# Nanobody design against a Frischella perrara DUF1795 domain-containing protein

Target sequence: MNQQAQLYTYQFNEGQLILPEAYQDDSVQILKLPHKQANLIITRTILKAQQTEDSYFKQQIALLKKEMRHLIVGDRVMTTLGGEKAIEAKQVQIQFENKGVVLYQFLLTTVRPDSSHLLVLTYSQPRPLTEADNQCWQAIKDSFIPA

Starting nanobody (both chains numbered sequentially): QVQLVESGGGSVQAGGSLRLSCAASGNISSVKSYGWFRQAPGKEREGVAALNTVMDFTYYADSVKGRFTVSLDNAKNTVYLQMNSLKPEDTALYYCAASSRFYPYGSLEPEDYDYWGQGTQVTVSA

Computed backbone of the complex, before any changes:
């Protein structure tokens, strides 16, 4: 039986490359929103064996409780990422002081069933989150289109 | 691959200071966290300090808070651990470590780090 070499296309902002093997995208996007004076951070990771999205989150919050001053962790709630082909996600509002600056965040995590690929979205600003920020955040989430 | 080389260890009397350095090379653009760990004789390796390179957060074990400071010199790709007010219980082999996995707020768990240095000895006499 013939086995054909498989070539893998990687697309990015400047164009595309063809790679000789399947790849894991470990990139980080840090998007500055200058009029909002906020950052949107997009990250990817592979959950370890025996690690779940929930245990990952609990470990992260435990670290914040040990390290950061004035920590407030809101309720972790179910939400969706996307509109037409929405995927299930979980989010939480978090605030804490780091190096004299209080950061106010929406933290969203999602992993599809039977997958170890975790997507993390962090919206972060140095001012309290308002209803307008919630609306902005909701619009960002609704705009997601899965690949 | 990421290579990590520690330096700056030595002997010091209690109350003294040392600064450890960790020179990083290789595919360092993939690194999302640097950490300092230590292992005393007969004990397990424990996290001392960590730095999240994505969000610029720093984290410390309770036993070293207020005494140790971790920092990164991006121009030299070198991680530092400034150790002040040293105590005999700080005596250990100190390791630099790096992780390419993302943890939004960091990690002080050894199993979360992919790359390790060979270690540098710190000895604090009473």
């Amino acid at each position: 039986m013939n086995q054909q070499a498989q070539l893998y296309t990687y697309q990015f902002n400047e164009g595309q490359l063809i790679l000789p093997e399947a790849y894991q995208d470990d990139s980080v996007q840090i998007l500055k929103l200058p009029h909002k004076q906020a950052n949107l951070i997009i990250t990817r990771t592979i959950l370890k064996a025996q690690q779940t999205e929930d245990s990952y989150f609990k470990q992260q919050i435990a670290l914040l409780k040990k390290e950061m001053r004035h920590l407030i962790v809101g309720d972790r709630v179910m939400t969706t990422l996307g509109g037409e082909k929405a995927i299930e996600a979980k989010q939480v509002q978090i605030q804490f002081e780091n190096k004299g600056v209080v950061l106010y965040q929406f933290l969203l995590t999602t992993v599809r069933p039977d997958s170890s690929h975790l997507l993390v979205l962090t919206y972060s600003q140095p001012r309290p989150l308002t209803e307008a920020d919630n609306q902005c955040w909701q619009a960002i989430k609704d705009s997601f289109i899965p690949a | 691959q990421v290579q990590l080389v520690e330096s700056g260890g030595g002997s010091v009397q209690a109350g003294g200071s040392l600064r450890l350095s960790c020179a990083a090379s290789g595919n360092i653009s993939s690194v999302k966290s640097y950490g300092w760990f230590r292992q005393a004789p007969g004990k397990e390796r424990e996290g001392v300090a960590a730095l999240n390179t994505v969000m610029d957060f720093t984290y410390y074990a309770d036993s070293v808070k207020g005494r140790f400071t971790v920092s990164l010199d991006n121009a030299k790709n070198t991680v530092y651990l400034q150790m002040n007010s040293l105590k005999p219980e700080d005596t250990a082999l100190y390791y630099c470590a790096a992780s390419s996995r993302f943890y939004p707020y960091g990690s002080l768990e050894p199993e979360d780090y992919d790359y390790w240095g060979q270690g540098t000895q710190v000895t604090v006499s009473a």

All structures and binding effects here are model predictions, and experiments might show otherwise.

## The CDR3 loop

Round 1 made D112->K in the binder's CDR3. Judged against the starting template, the variant's predicted hold on the target was far looser. D112 had formed a salt bridge with target K48 and a hydrogen bond with target Q59. The variant could not be placed reliably, plausibly because the new lysine would face another positive charge.

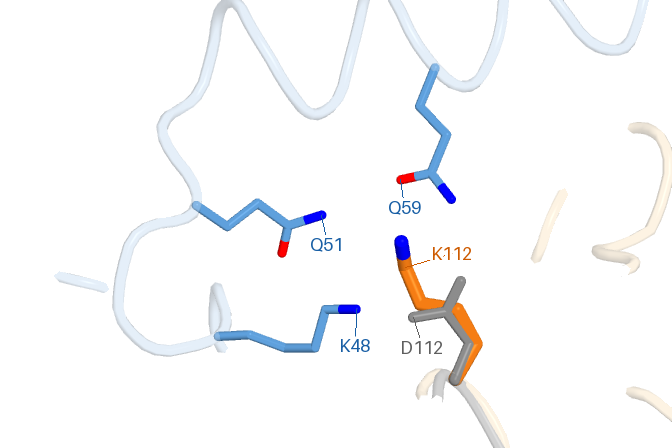
D112->K laid onto the template's pose near target K48, Q51 and Q59, with the old side chain gray, the new one orange and target residues blue. Throughout, dashed lines are the polar contacts of just the one model drawn; the text goes by what most predictions agree on, which may be fewer bonds.

In round 2, P104->L was likely an improvement, and it became the template. Like proline, leucine rested against target Y56, Q60 and L107, but it also reached V120 and made backbone hydrogen bonds to Y56 and Q60. Its longer hydrophobic side chain and free backbone NH probably outweighed contacts lost at binder M55, F102 and Y103.

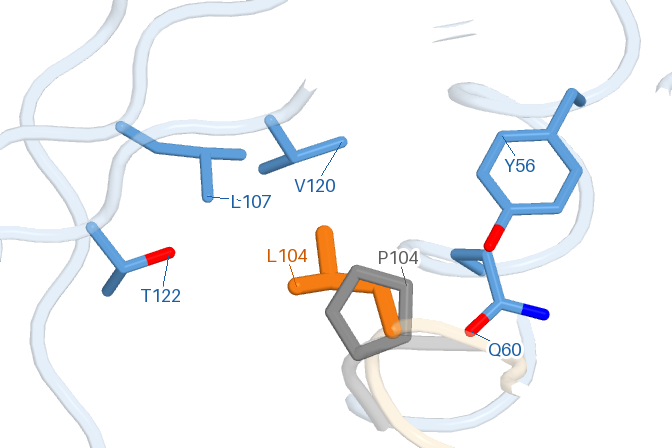
P104->L with target Y56, Q60, L107, V120 and T122.

When F102->Q was modeled in round 3, the complex was essentially unaffected, and the template stayed. Glutamine kept phenylalanine's contact with target T43 and backbone hydrogen bond to T45, and added packing against V28 and R44. Binder L104 lost target V120, which may have offset the gain.

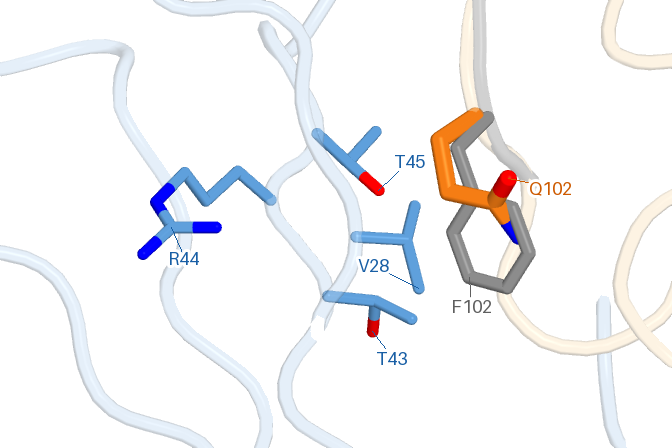
F102->Q with target V28, T43, R44 and T45.

## Contacts across the three CDRs

Round 4 combined K32->Y in CDR1, F57->L in CDR2, and F102->Q and E109->D in CDR3. The mutations boosted predicted affinity, and all were carried forward. Q102 now hydrogen-bonded to the backbone of target D26, S27 and R44, which a phenylalanine side chain cannot do. Y32 preserved lysine's contacts with target D26 and V28, while L57 still lay against target M68, F96 and N98 but lost L103. Position 109 made no lasting contact either way. No single mutation could be credited, especially as F102->Q alone had been neutral.

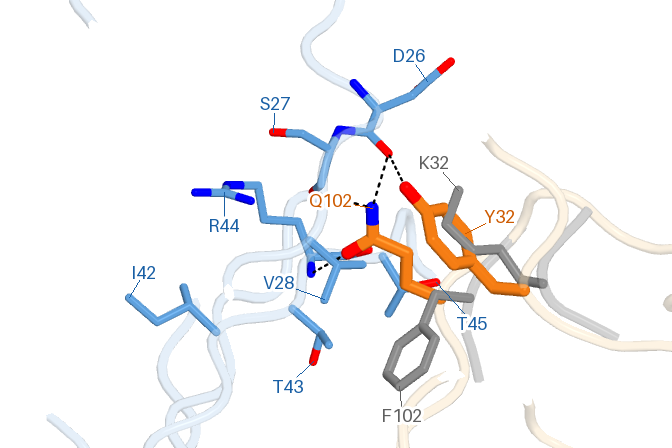
F102->Q and K32->Y with target D26, S27, V28 and I42 through T45.

For round 5's G106->R variant, binding probably deteriorated sharply, and the template stayed. The CDR3 glycine had hydrogen-bonded through its backbone to Q60 on the target's helix. No dependable pose emerged with arginine, suggesting that this close approach left no room for a long side chain.

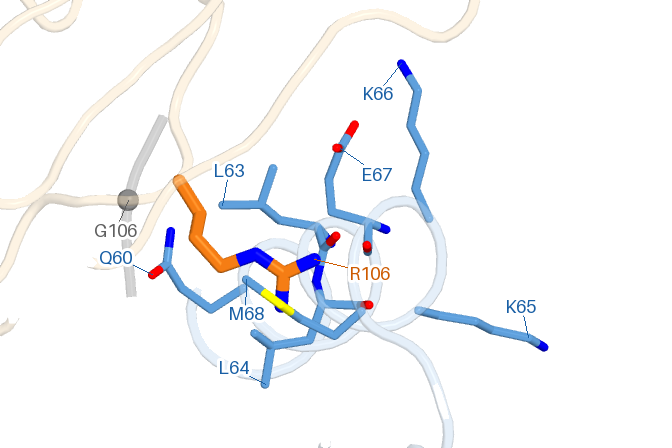
G106->R laid onto the template's pose beside target Q60 and L63 through M68.

Round 6 made M55->R, L57->F, Q102->Y and Y105->F. Judged against the template, the variant's predicted hold was looser, and it was dropped. Without its hydroxyl, F105 lost the hydrogen bond to target Q105, and it also left F96. Y102 gave up glutamine's bonds to the target backbone at D26, S27 and R44. R55 traded packing on target I41 for a hydrogen bond to T122, and F57 gained target L64. The losses at 102 and 105 were plausible causes, though neither was isolated.

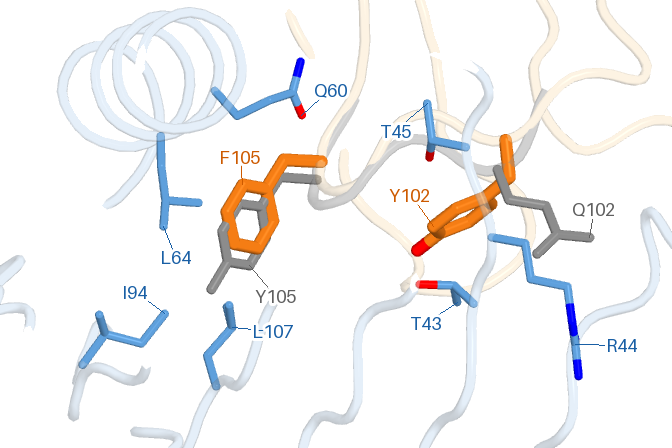
Y105->F and Q102->Y with target T43, R44, T45, Q60, L64, I94 and L107.

Round 7's V54->L, Y59->G, Q102->I and Y105->S were likely a major setback, and none was kept. The variant had no trustworthy pose. In the template, V54 touched target V28 and I30, Y59 covered target L63, E67 and M68, and Y105 lay among target L64, I94 and F96. Removing both rings and the amide at 102 probably stripped away too much interface.

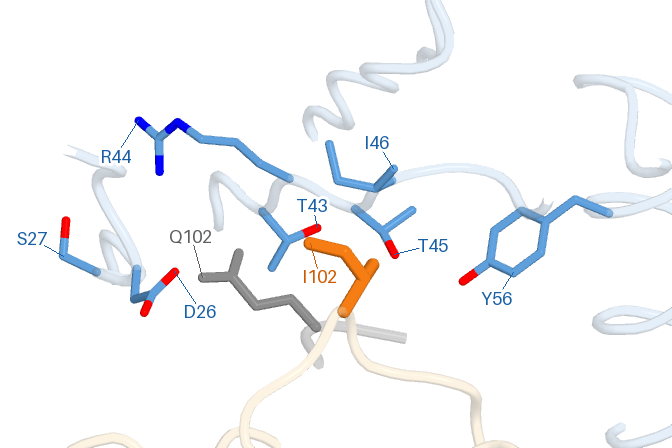
Q102->I laid onto the template's pose near target D26, S27, T43 through I46 and Y56.

When L57->T was modeled in round 8, the complex was about as stable as before, and leucine was retained. The shorter threonine kept target M68 but no longer reached F96 or N98. Other contacts shifted both ways, with binder V54 gaining target I41 and binder Y32 losing its bond to target D26. Extensive packing at 57 seemed dispensable.

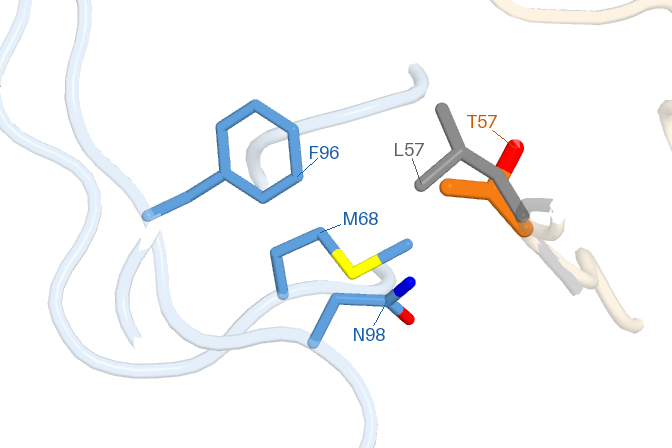
L57->T with target M68, F96 and N98.

## CDR3 residues 101 to 104 and their neighbors

In round 9, the Y103->F mutation boosted predicted affinity and entered the template. Tyrosine had only grazed target Y56 and Q60, and phenylalanine merely brushed those and T45. Binder Y105 gained target L107, while binder L104 lost its backbone bond to target Q60. The loop may have settled differently, but the contacts did not clearly explain the gain.

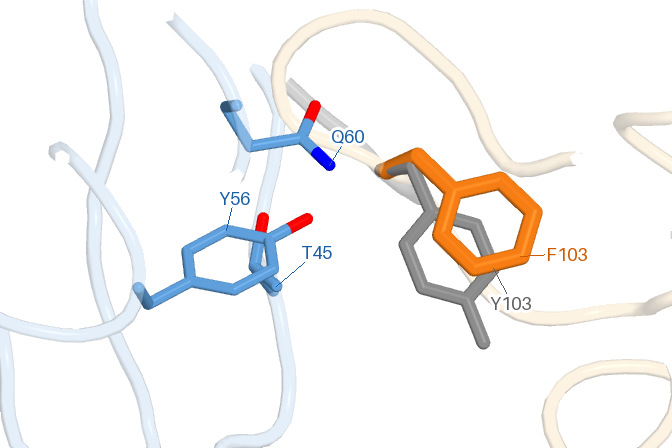
Y103->F with target T45, Y56 and Q60.

For round 10's Q102->D variant, binding probably deteriorated, so glutamine stayed. Aspartate kept the packing on target V28, T43 and R44 and the bonds to R44 and T45, but lost those to the D26 and S27 backbone. It is shorter and lacks an amide donor, which likely suited that loop poorly. Binder R101 also lost its bond to target I46, and binder L104 slipped off target V120.

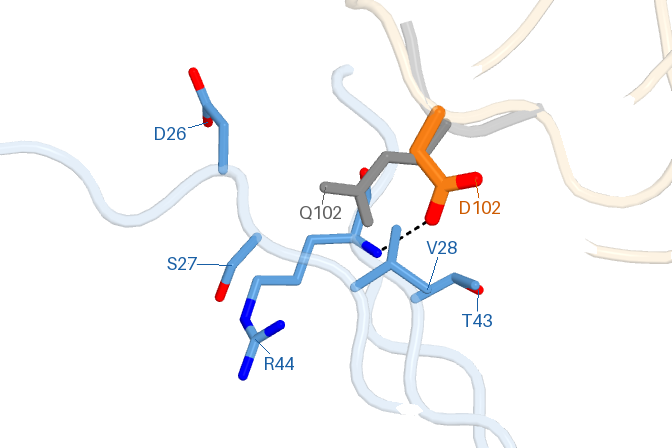
Q102->D with target D26, S27, V28, T43 and R44.

Round 11 made V54->I, L57->F, Q102->Y and L104->F. Against the template, the variant's predicted hold was far looser, and it was set aside. F104 retained only target L107, losing Y56, Q60 and V120, as though the ring could not fit where leucine had. Y102 again lacked glutamine's side-chain hydrogen bonds. I54 moved from target V28 to I30, and F57 added target L103. The damage could not be assigned to one mutation.

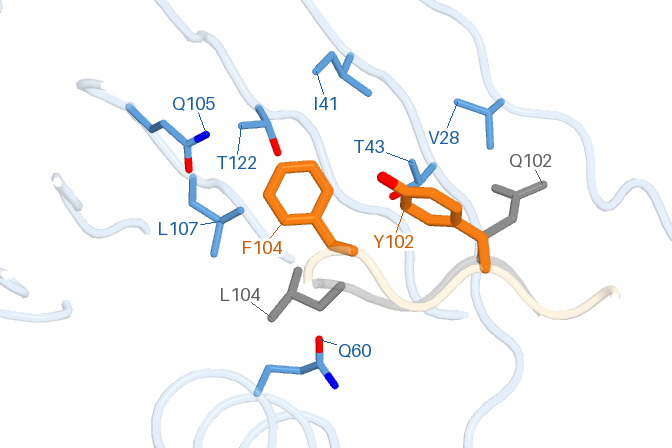
L104->F and Q102->Y with target V28, I41, T43, Q60, Q105, L107 and T122.

In round 12, Y32->L, D56->E, R101->E and F103->W were likely a setback, and the template stayed. L32 kept target V28 but lost the hydrogen bond to D26. E56 gave up aspartate's salt bridge with target K99 and backbone bond to N98. E101 lost arginine's bond to the target I46 backbone and did not pair with K48, although the like-charge clash was gone. W103 remained peripheral. The lost polar contacts may together have explained the decline.

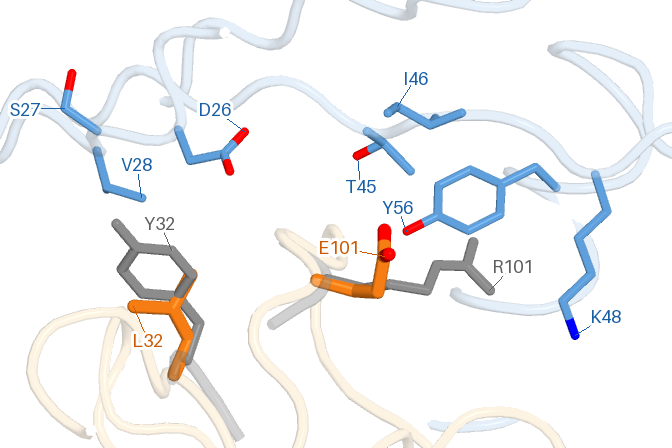
R101->E and Y32->L with target D26, S27, V28, T45, I46, K48 and Y56.

## Around the target's K48 and K99

When D112->L was modeled in round 13, the complex was strongly destabilized, and aspartate was kept. Leucine could not form the salt bridge with target K48 and only skimmed Q60. Binder Y32 and M55 lost their contacts too, despite new ones from binder D56 and T58. Together with round 1, this pointed to a need for negative charge at 112.

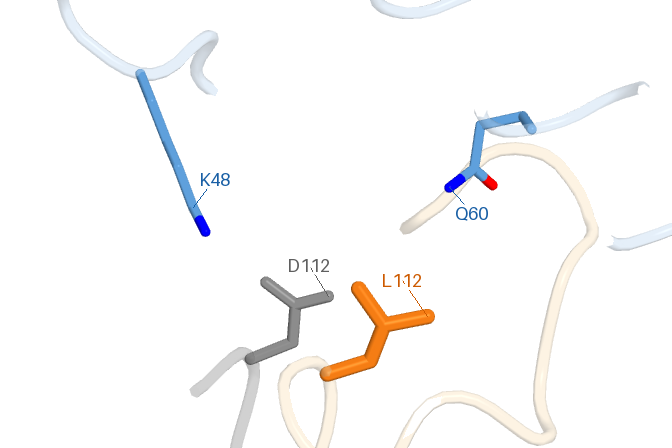
D112->L with target K48 and Q60.

Round 14's T58->Y mutation in CDR2 left predicted affinity about the same and was not adopted. Threonine had hardly met target M68, whereas tyrosine lay against target K99. Contact with a flexible loop lysine apparently added little.

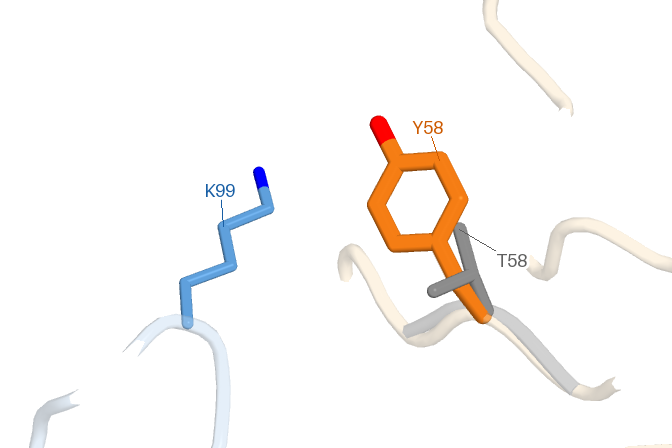
T58->Y with target K99.

## CDR3 against the target's helix and strands

For round 15's Y105->E variant, binding probably deteriorated severely, and tyrosine stayed. Its ring had packed against target Q60, L64, I94, F96 and L107, with a hydrogen bond to target Q105. Glutamate yielded no credible pose, probably because it put a charge into a largely hydrophobic pocket.

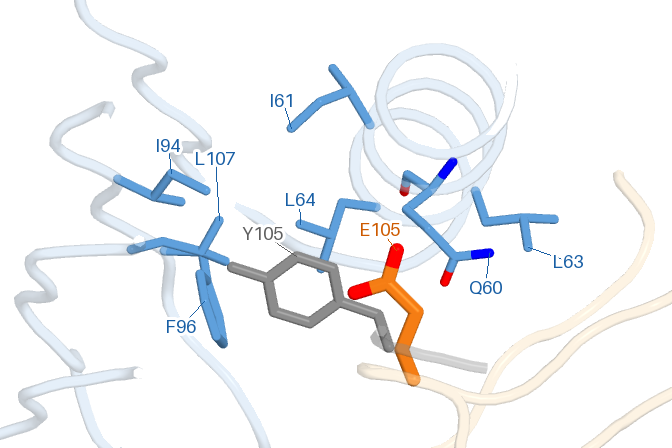
Y105->E with target Q60, I61, L63, L64, I94, F96 and L107.

Round 16 made Y32->K, M55->R, Q102->Y and L104->P. Judged against the template, the variant's predicted hold was far looser, and it was discarded. Its position on the target was uncertain. Proline reversed round 2's gain, tyrosine removed the amide at 102, and positive charges replaced side chains resting on target V28 and T122. Any of these could have contributed.

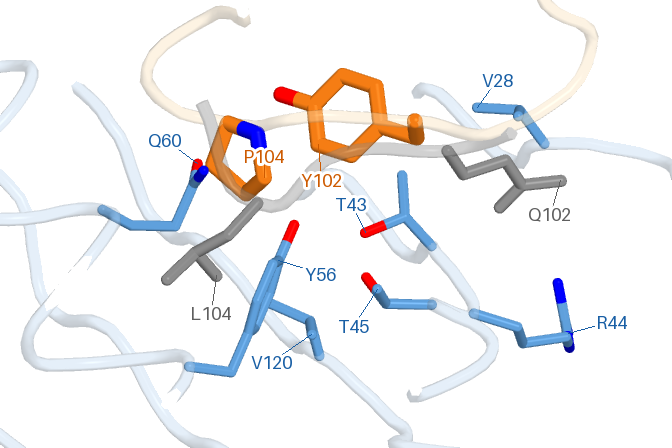
Q102->Y and L104->P laid onto the template's pose near target V28, T43, R44, T45, Y56, Q60 and V120.

In round 17, Q102->F was likely a major setback, and glutamine stayed. Phenylalanine kept target T43 and the backbone bond to T45, but lost the bonds to D26, S27 and R44 and the packing on V28 and R44. Binder Y105 also lost target I94 and L107. The opposite swap had been neutral in round 3, when glutamine lacked those side-chain bonds, so its value seemed to depend on the surrounding residues.

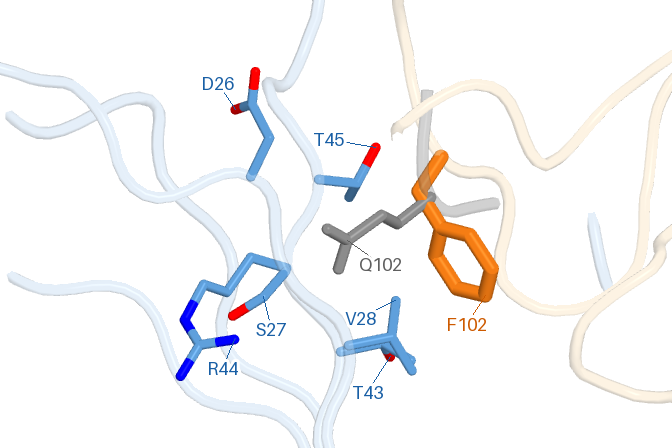
Q102->F with target D26, S27, V28, T43, R44 and T45.

## The interface as a whole

The best design was the round 9 template, carrying K32->Y, F57->L, F102->Q, Y103->F, P104->L and E109->D. It had a confidently modeled interface and was predicted to bind far better than the start.

Final sequence: QVQLVESGGGSVQAGGSLRLSCAASGNISSVYSYGWFRQAPGKEREGVAALNTVMDLTYYADSVKGRFTVSLDNAKNTVYLQMNSLKPEDTALYYCAASSRQFLYGSLDPEDYDYWGQGTQVTVSA

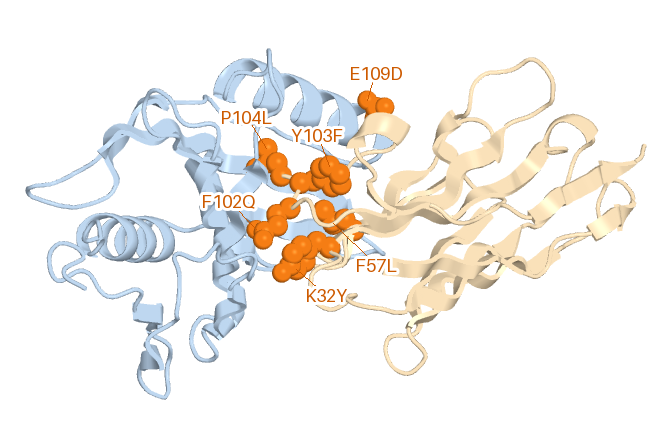
The final complex, with the target pale blue, the binder pale orange and side chains that differ from the start as orange spheres.

The predictions favored an interface led by CDR3. They preferred leucine at binder 104 against target Y56, L107 and V120, tyrosine at 105 in the pocket lined by target L64, I94 and F96, and glycine at 106 beside the helix. They also favored aspartate at 112 to pair with target K48, phenylalanine over tyrosine at 103 and, in the later templates, glutamine at 102 to bond with the target backbone at D26, S27 and R44.

Binder positions 57 and 58 tolerated the changes tried singly. Binder Y32, D56, Y59 and R101 made useful-looking contacts but were only changed in combinations. The predictions argued against lysine or leucine at 112, bulk at 106, negative charge at 105, and aspartate or an aromatic ring in place of a hydrogen-bonded Q102.